Redesigning a nanobody against a Roseateles PEP-CTERM protein

The surface in question, on a PEP-CTERM protein-sorting domain-containing protein from Roseateles, consists mostly of loops, with a few helix and strand residues among them. The binder is a nanobody whose variable loops are CDR1, CDR2 and CDR3. Structures and outcomes alike are computed, not measured: each effect reflects how favorable a predicted interface looks.

Target: MKKPMQRLAVAGLGLVLSASAAWADAPLLQEGFDGTGLPAGWTVANFSTSPASEGWFRPVSPADTFAAESGAAESYIASSVFTGATDAGGNPMGRIDTMLATAVVSMAEATTLTFSTRTVSGNAYGESLRIGAIVAGSFVELMTINPSLAVGAFPEQWTTYSVTLAAQGEDISGRYYFEYVVPDASVAGNFIGLDSVSVTVSPVPEPTGALLMLSGGALLLAWRRRATRA

Starting nanobody: QVQLQESGGGSVQPGGSLTLSCAASGYTENLIVSGWFRQAPGKENEGVAAIELLGGRTTYADSVKGRFTISRDNAKDTVYLRMNSLKPEDTAIYYCASRKNFVWRKGNYDYWGQGTQVTVSS

Here is the predicted structure of the unmutated complex.
Amino acid sequence: MKKPMQRLAVAGLGLVLSASAAWADAPLLQEGFDGTGLPAGWTVANFSTSPASEGWFRPVSPADTFAAESGAAESYIASSVFTGATDAGGNPMGRIDTMLATAVVSMAEATTLTFSTRTVSGNAYGESLRIGAIVAGSFVELMTINPSLAVGAFPEQWTTYSVTLAAQGEDISGRYYFEYVVPDASVAGNFIGLDSVSVTVSPVPEPTGALLMLSGGALLLAWRRRATRA
Amino acid sequence: QVQLQESGGGSVQPGGSLTLSCAASGYTENLIVSGWFRQAPGKENEGVAAIELLGGRTTYADSVKGRFTISRDNAKDTVYLRMNSLKPEDTAIYYCASRKNFVWRKGNYDYWGQGTQVTVSS
């Protein structure tokens, strides 16, 4: 049991003991893109109109887009509307649809995917990112960031998201995926980055009204109750 | 810091051929797309052909498809436009342009040459 981020404070007691906590079990997967190319076991697919590349790629000149969330400036992976069709003037057109999938991880228990994403500052085009899982050959959509492609709604600074997939059953494994979709690149989409991906086993919710104490943050009081209603 | 220099322009009779060259110098390792544009008298600048420098994929304007061929020599940092079956309406100043290493819309093309004249007249 116990803990997310914080320890410090721990509460100060050093101390608190009984019951579990999320002791910081090693994540099932943790990827900061510190190596080169596609991480081992990861896959990429480009389903765009007239695919022009693998679809997800390491940035070459991050000074002209943005630096990675941490580490070397180019240590993230990106996708863009230039992964598909262009006209003779070099303008993007057609559908963009690029998928990046993690290495295989156990999904026997509930798992939580955490990742950070962003687009370029001052982006005049709406961006969207779909997140899901491939389990036993089937796609399960879990989350979409900015599904309406509203301009300005996709983060222009590194922003962290989490999504949880319920336990899939003993001996079941799968992959998480990120899918960059732009239905019409002539009017939407530009460039996005992905960094700081991890997959952890999710704690089983305890059957108490507790009071996870404020140990997870003051906001927990109201939201937890709301979350459990859903 | 990339400079582009066109060459190979000139005058030719209808039906003739020319090959334009675009030599790039400076920090060229991060270029990913090069293309040719043209501006005829009294007309707006239009894209003619483009080539992706990594994968070699090419794209052409409909008005030149089948007659023009874009190609590259990465060892010499040079992109070519071979123009066959030239017509009077191909008369224009031809510009080469290149785009940097990241594939996004900050600017259409980052570097432009000064242009070379192609004149097709009888």

Numbering runs sequentially along each chain, not by an antibody scheme. Each step makes substitutions in the template, the best nanobody so far. The first template has no reliably predicted placement on the target.

Step 1. Problem: What follows from lysine in place of Thr59 (CDR2) and leucine in place of Tyr109 (CDR3)? Solution: The variant comes out behind in the prediction. Neither it nor the template docks convincingly, so no contacts explain why.

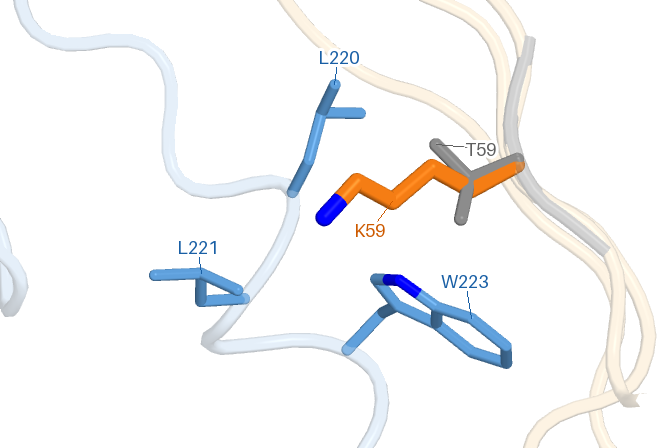
Lysine in place of Thr59 near target Leu220, Leu221 and Trp223, binders overlaid, with the old side chain gray, the new orange and target residues blue. Throughout, dashed lines are the polar contacts of just the one model drawn; some don't hold up in repeat predictions, and the text doesn't count them.

Step 2. Problem: What about lysine in place of Thr59 with tryptophan in place of Arg105 (CDR3)? Solution: The predicted effect is negative. The placement remains uncertain, leaving no trustworthy contacts to interpret.

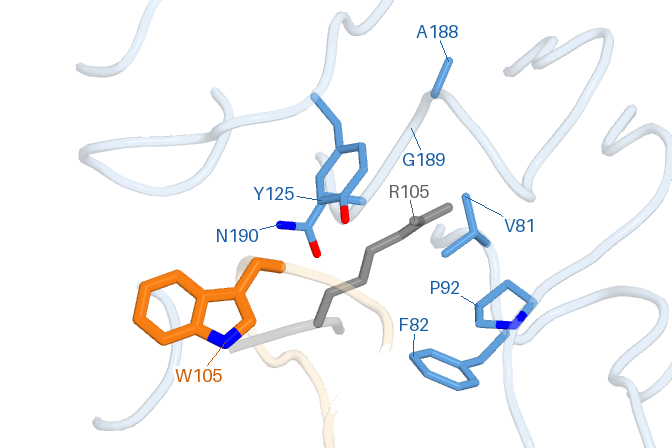
Tryptophan in place of Arg105, with target Phe82, Tyr125 and Asn190.

Step 3. Problem: What does arginine in place of Trp104 (CDR3) do? Solution: It comes out far ahead in the prediction and becomes the template. A well-defined complex appears, with Arg104 lying against the target's Phe82, Pro92, Tyr125 and Asn190. It hydrogen-bonds to Tyr125 and the backbone of target Ala185, Ser186, Ala188 and Gly189, while its own backbone bonds to Asn190. Arginine's long reach and fan of hydrogen-bond donors probably suit this loop's backbone oxygens as tryptophan cannot.

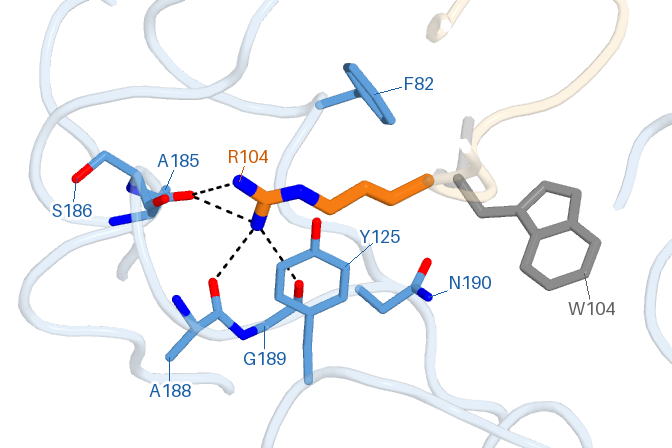
Arginine in place of Trp104, with target Phe82, Tyr125, Ala185 and Gly189.

Step 4. Problem: How do threonine in place of Asn101 and phenylalanine in place of Asn108, both in CDR3, fare? Solution: They come out behind in the prediction. Position 101 still grazes the target's Asp64 but leaves Ser61. Phe108 rests on target Asn91 and Pro92, giving up asparagine's hydrogen bonds to Gly90 and Asn91. Either substitution could be responsible.

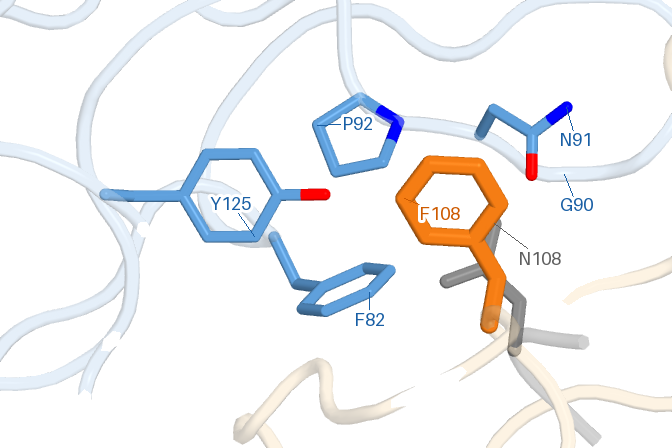
Phenylalanine in place of Asn108, with target Gly90, Asn91 and Pro92.

Step 5. Problem: What happens with threonine in place of Glu52 (CDR2) and methionine in place of Phe102 (CDR3)? Solution: The predicted effect is about neutral, and the template stays. Thr52 meets the target's Ala52 more lightly. Met102 keeps the backbone bond to target Ser80 and contact with Phe57 and Phe82, trading Phe191 for Thr83. A flexible hydrophobic chain apparently can stand in for the ring.

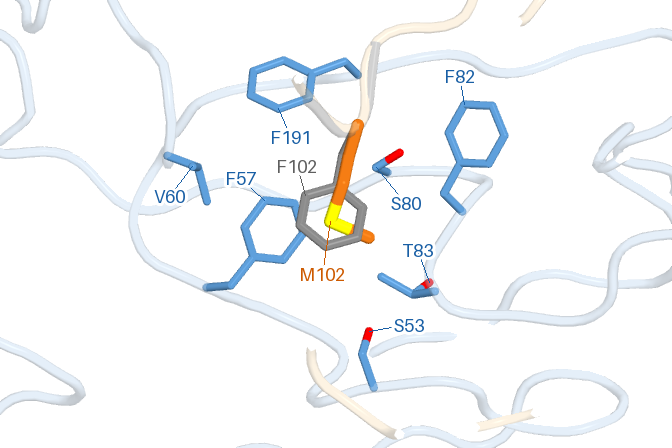
Methionine in place of Phe102, with target Phe57, Phe82 and Phe191.

Step 6. Problem: What of aspartate in place of Phe102 and leucine in place of Val103, neighbors in CDR3? Solution: The predicted effect is strongly negative. The complex becomes uncertain, whereas Phe102 sat among the target's phenylalanines and Val103 against its Thr65, Val120 and Phe191. Burying a charge among aromatic rings is a likely cost, though the larger leucine may contribute.

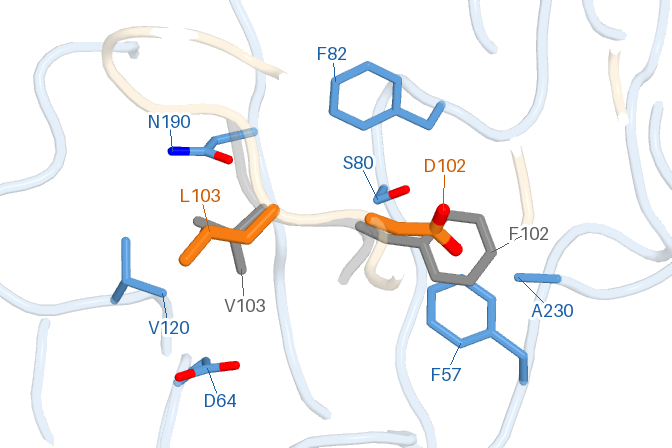
Aspartate in place of Phe102 and leucine in place of Val103, with target Phe57, Phe82 and Val120.

Step 7. Problem: How does CDR3 respond to serine in place of Val103 and phenylalanine in place of Tyr109? Solution: This pair comes out behind in the prediction. Ser103 keeps the target's Phe191 but loses Thr65 and Val120, while Phe109 settles on target Gly90, which tyrosine only brushed. Serine may be too small and polar to fill valine's space.

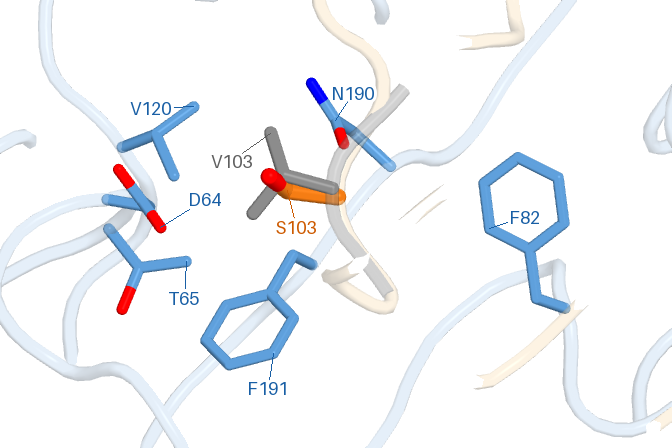
Serine in place of Val103, with target Thr65, Val120 and Phe191.

Step 8. Problem: What comes of aspartate in place of Glu29 (CDR1) and tyrosine in place of Arg99 (CDR3)? Solution: The predicted effect is negative. The shorter Asp29 loses a faint contact with the target's Val60. Tyr99 retains target Phe82 and hydrogen-bonds to Asn91, while the binder's Asn108 loses its bond there. The contacts offer no clear explanation.

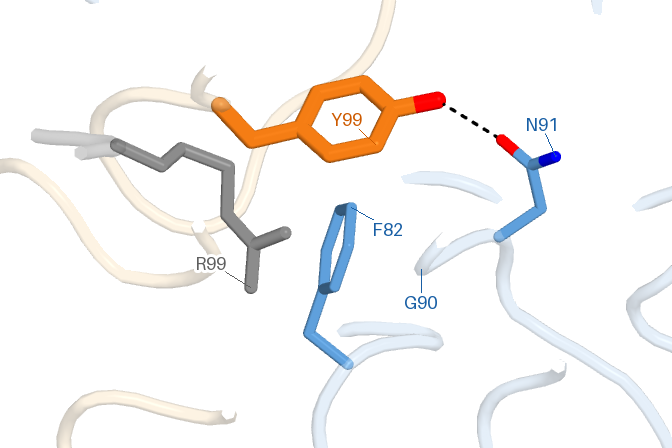
Tyrosine in place of Arg99, with target Phe82, Gly90 and Asn91.

Step 9. Problem: What does tyrosine in place of Arg104 do? Solution: It comes out far behind in the prediction. No dependable complex remains. Like tryptophan, tyrosine offers a rigid ring with little hydrogen-bonding capacity, and presumably cannot reproduce arginine's bonds to the target's Ala185–Gly189 loop.

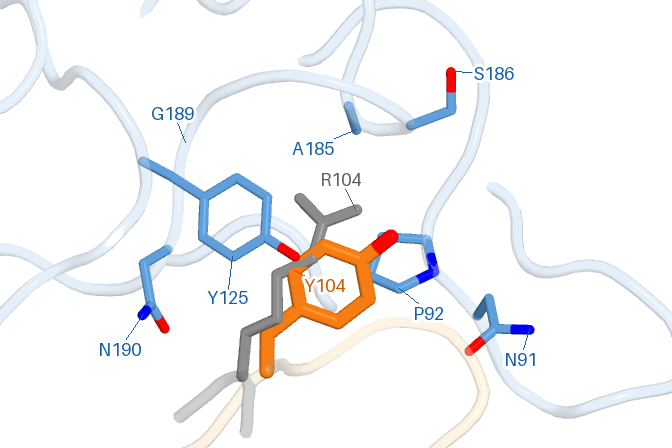
Tyrosine in place of Arg104, with target Tyr125, Ala185, Gly189 and Asn190.

Step 10. Problem: How do glutamine in place of Glu52 and tyrosine in place of Phe102 fare? Solution: The prediction is essentially unchanged, so the template stays. Gln52 exchanges contact with the target's Ala52 for backbone hydrogen bonds at Phe82 and Gly84. Tyr102 keeps all of phenylalanine's partners, suggesting room for a hydroxyl. Extra hydrogen bonds need not bring a net gain.

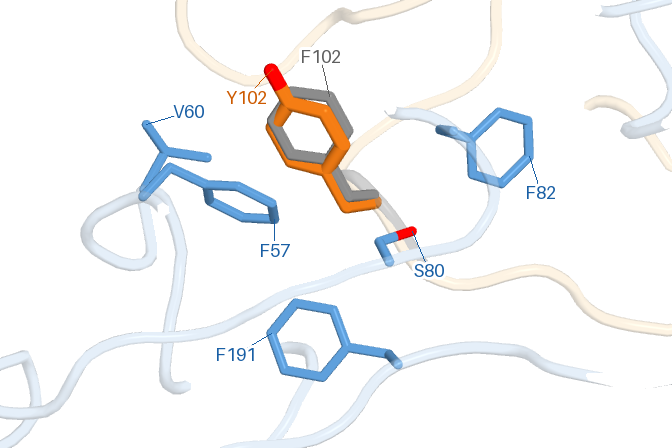
Tyrosine in place of Phe102, with target Phe57, Ser80, Phe82 and Phe191.

Step 11. Problem: What follows from tyrosine in place of Arg57 (CDR2) and serine in place of Arg104? Solution: The predicted effect is strongly negative. The placement becomes unreliable. Arg57 had bonded to the backbone of the target's Ser50 and Gly84, and serine is too short to span Arg104's partners. Step 9 suggests that losing Arg104 could suffice.

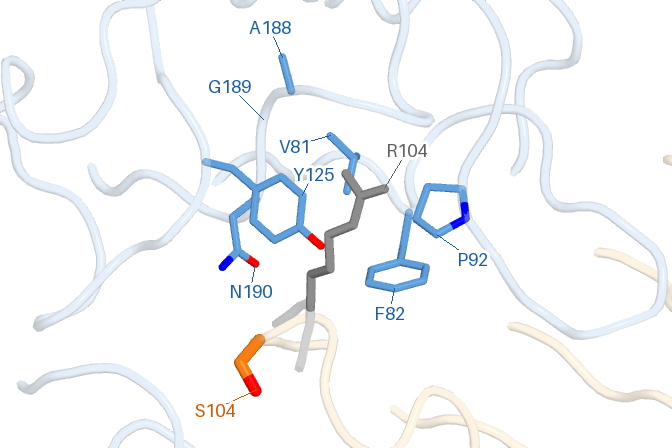
Serine in place of Arg104, with target Phe82, Tyr125 and Asn190.

Step 12. Problem: What about leucine in place of Glu52 and phenylalanine in place of Lys100 (CDR3)? Solution: The variant comes out behind in the prediction. Leu52 still meets the target's Ala52. Phe100 lies against target Ser61 and Asp64 but cannot form lysine's salt bridge with Asp64. That is a plausible cost, although the binder's Arg57 also loses contacts.

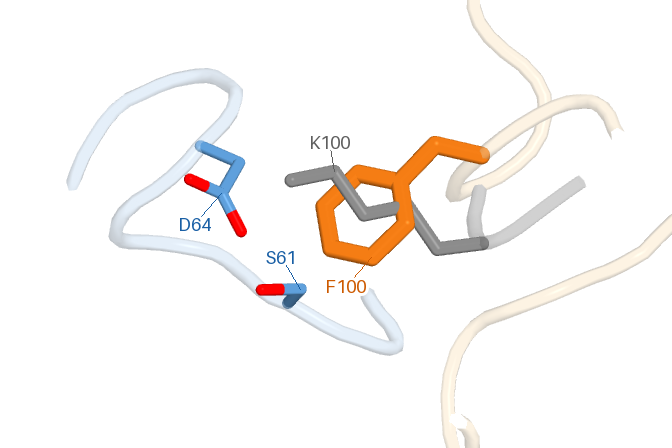
Phenylalanine in place of Lys100, with target Ser61 and Asp64.

Step 13. Problem: What happens with leucine in place of Val33 (CDR1) and tyrosine in place of Phe102? Solution: The predicted effect is positive, and both enter the template. Leu33 just reaches the target's Gly90, where valine had no lasting contact, and Tyr102 keeps the ring's partners. Elsewhere, the binder's Arg104 gains target Val81 and Tyr109 settles on Gly90, while Arg57 loses some contacts. Step 10 hints that leucine matters more, but neither substitution is tested alone.

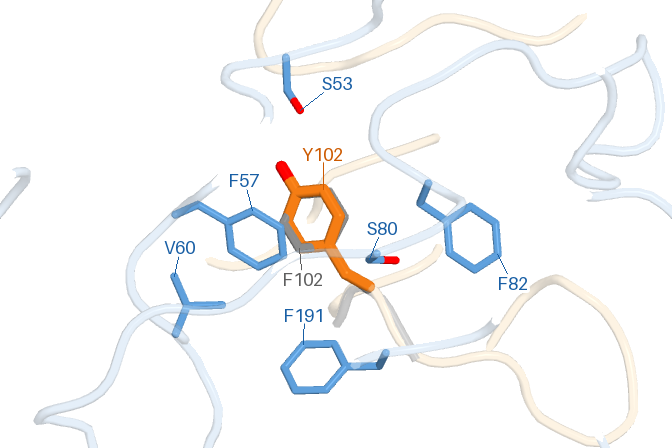
Tyrosine in place of Phe102, with target Phe57, Val60, Phe82 and Phe191.

Step 14. Problem: What comes of serine in place of Gly55 (CDR2) and proline in place of Asn108? Solution: They come out ahead in the prediction and join the template. Ser55 meets the target's Ala52, where glycine had no steady partner. Pro108 gives up the hydrogen bond to target Asn91 but nestles along Gly89, Gly90 and Asn91, and the binder's Leu33 now presses on Thr86 and Gly90. A compact ring may fit this glycine-rich loop better than step 4's phenylalanine, though serine could share the credit.

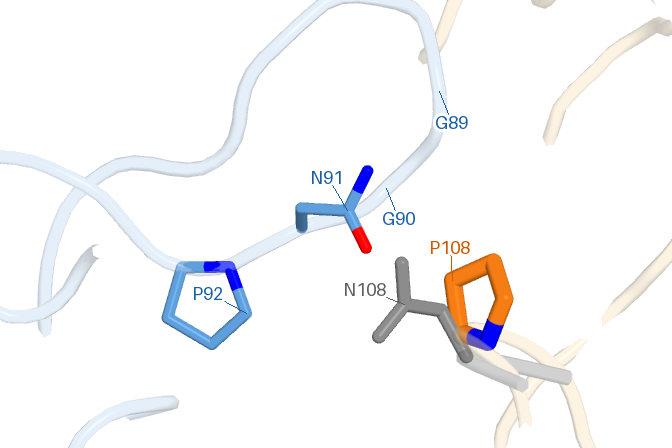
Proline in place of Asn108, with target Gly89, Gly90, Asn91 and Pro92.

Step 15. Problem: How do lysine in place of Arg99 and isoleucine in place of Arg104 fare? Solution: The pair comes out far behind in the prediction. The binder docks differently: Lys99 leaves the target's Phe82 and bonds to Asn91, while Ile104 merely grazes Tyr125. Isoleucine's side chain cannot hydrogen-bond, which probably removes the anchor, though lysine may also contribute.

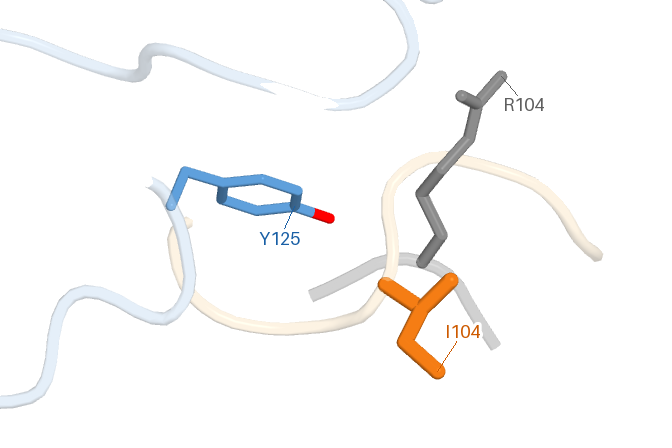
Isoleucine in place of Arg104, binders overlaid, with target Tyr125.

Step 16. Problem: What of phenylalanine in place of Asn101 and leucine in place of Arg105? Solution: The predicted effect is strongly negative. No reliable placement survives. Asn101 had hydrogen-bonded to the target's Asp64, and Arg105 to that residue's backbone. Nonpolar side chains can do neither, suggesting that this spot needs polar partners.

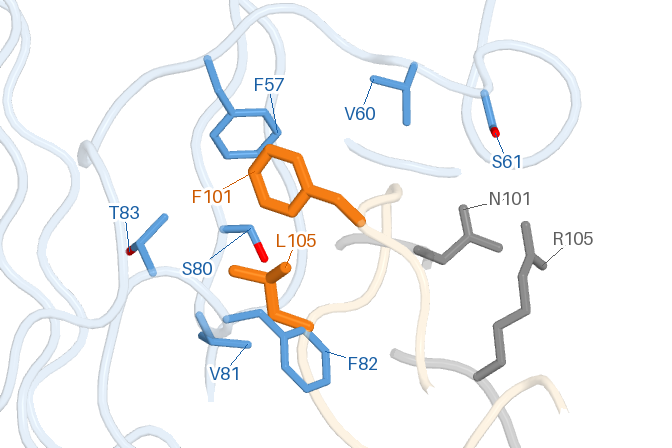
Leucine in place of Arg105 and phenylalanine in place of Asn101, overlaid on the template's pose, with target Val60, Ser61 and Phe82.

Step 17. Problem: What follows from alanine in place of Leu54 (CDR2) and lysine in place of Arg99? Solution: This variant comes out far behind in the prediction. The binder repositions. Leu54 had skimmed the target's Ala52 and Ser53, whereas Ala54 meets Phe191 and bonds backbone to backbone with Val60. Lys99 again trades target Phe82 for Asn91. Both Lys99 variants shift, hinting that arginine helps hold the orientation.

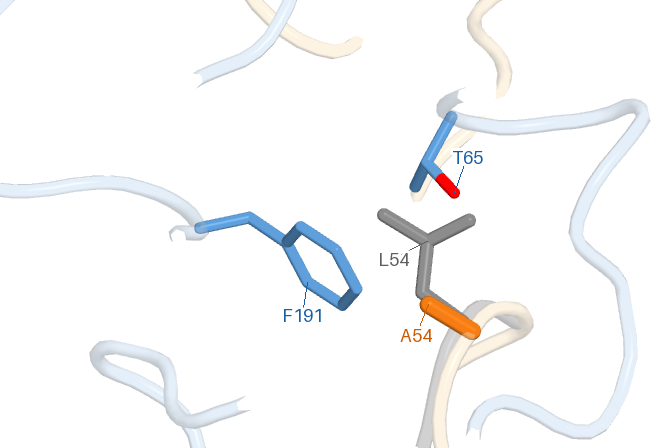
Alanine in place of Leu54, binders overlaid, with target Thr65 and Phe191.

The best design is the template from step 14, carrying Leu33, Ser55, Tyr102, Arg104 and Pro108. It comes out far ahead of the start in the prediction, with a confidently modelled interface.

Final nanobody: QVQLQESGGGSVQPGGSLTLSCAASGYTENLILSGWFRQAPGKENEGVAAIELLSGRTTYADSVKGRFTISRDNAKDTVYLRMNSLKPEDTAIYYCASRKNYVRRKGPYDYWGQGTQVTVSS

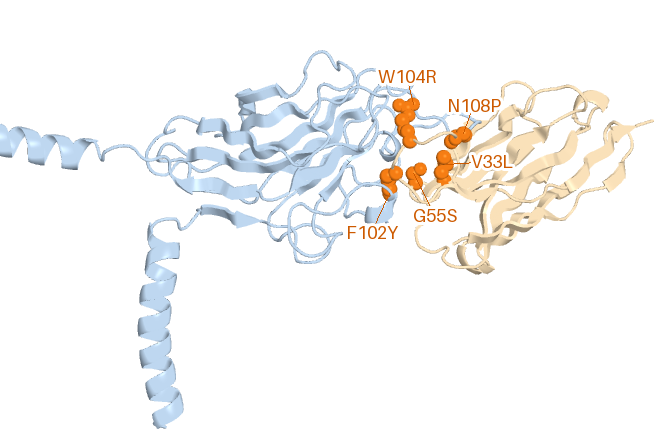
The final complex, target pale blue and binder pale orange, with side chains that differ from the start as orange spheres.

The predictions favor, above all, arginine at binder position 104, bonding to the backbone of the target's Ala185–Gly189 loop. Beside it they favor an aromatic ring at 102, or possibly methionine, against target Phe57, Phe82 and Phe191, and valine at 103. Paired substitutions give less certain support to arginine at 99, to Lys100, Asn101 and Arg105 as polar partners for target Asp64, and to Leu33, Ser55 and Pro108 fitting closely against the target's loops. The predictions argue against replacing Arg104 and, more tentatively, against a negative charge at 102, serine at 103, lysine at 99 and nonpolar side chains facing target Asp64.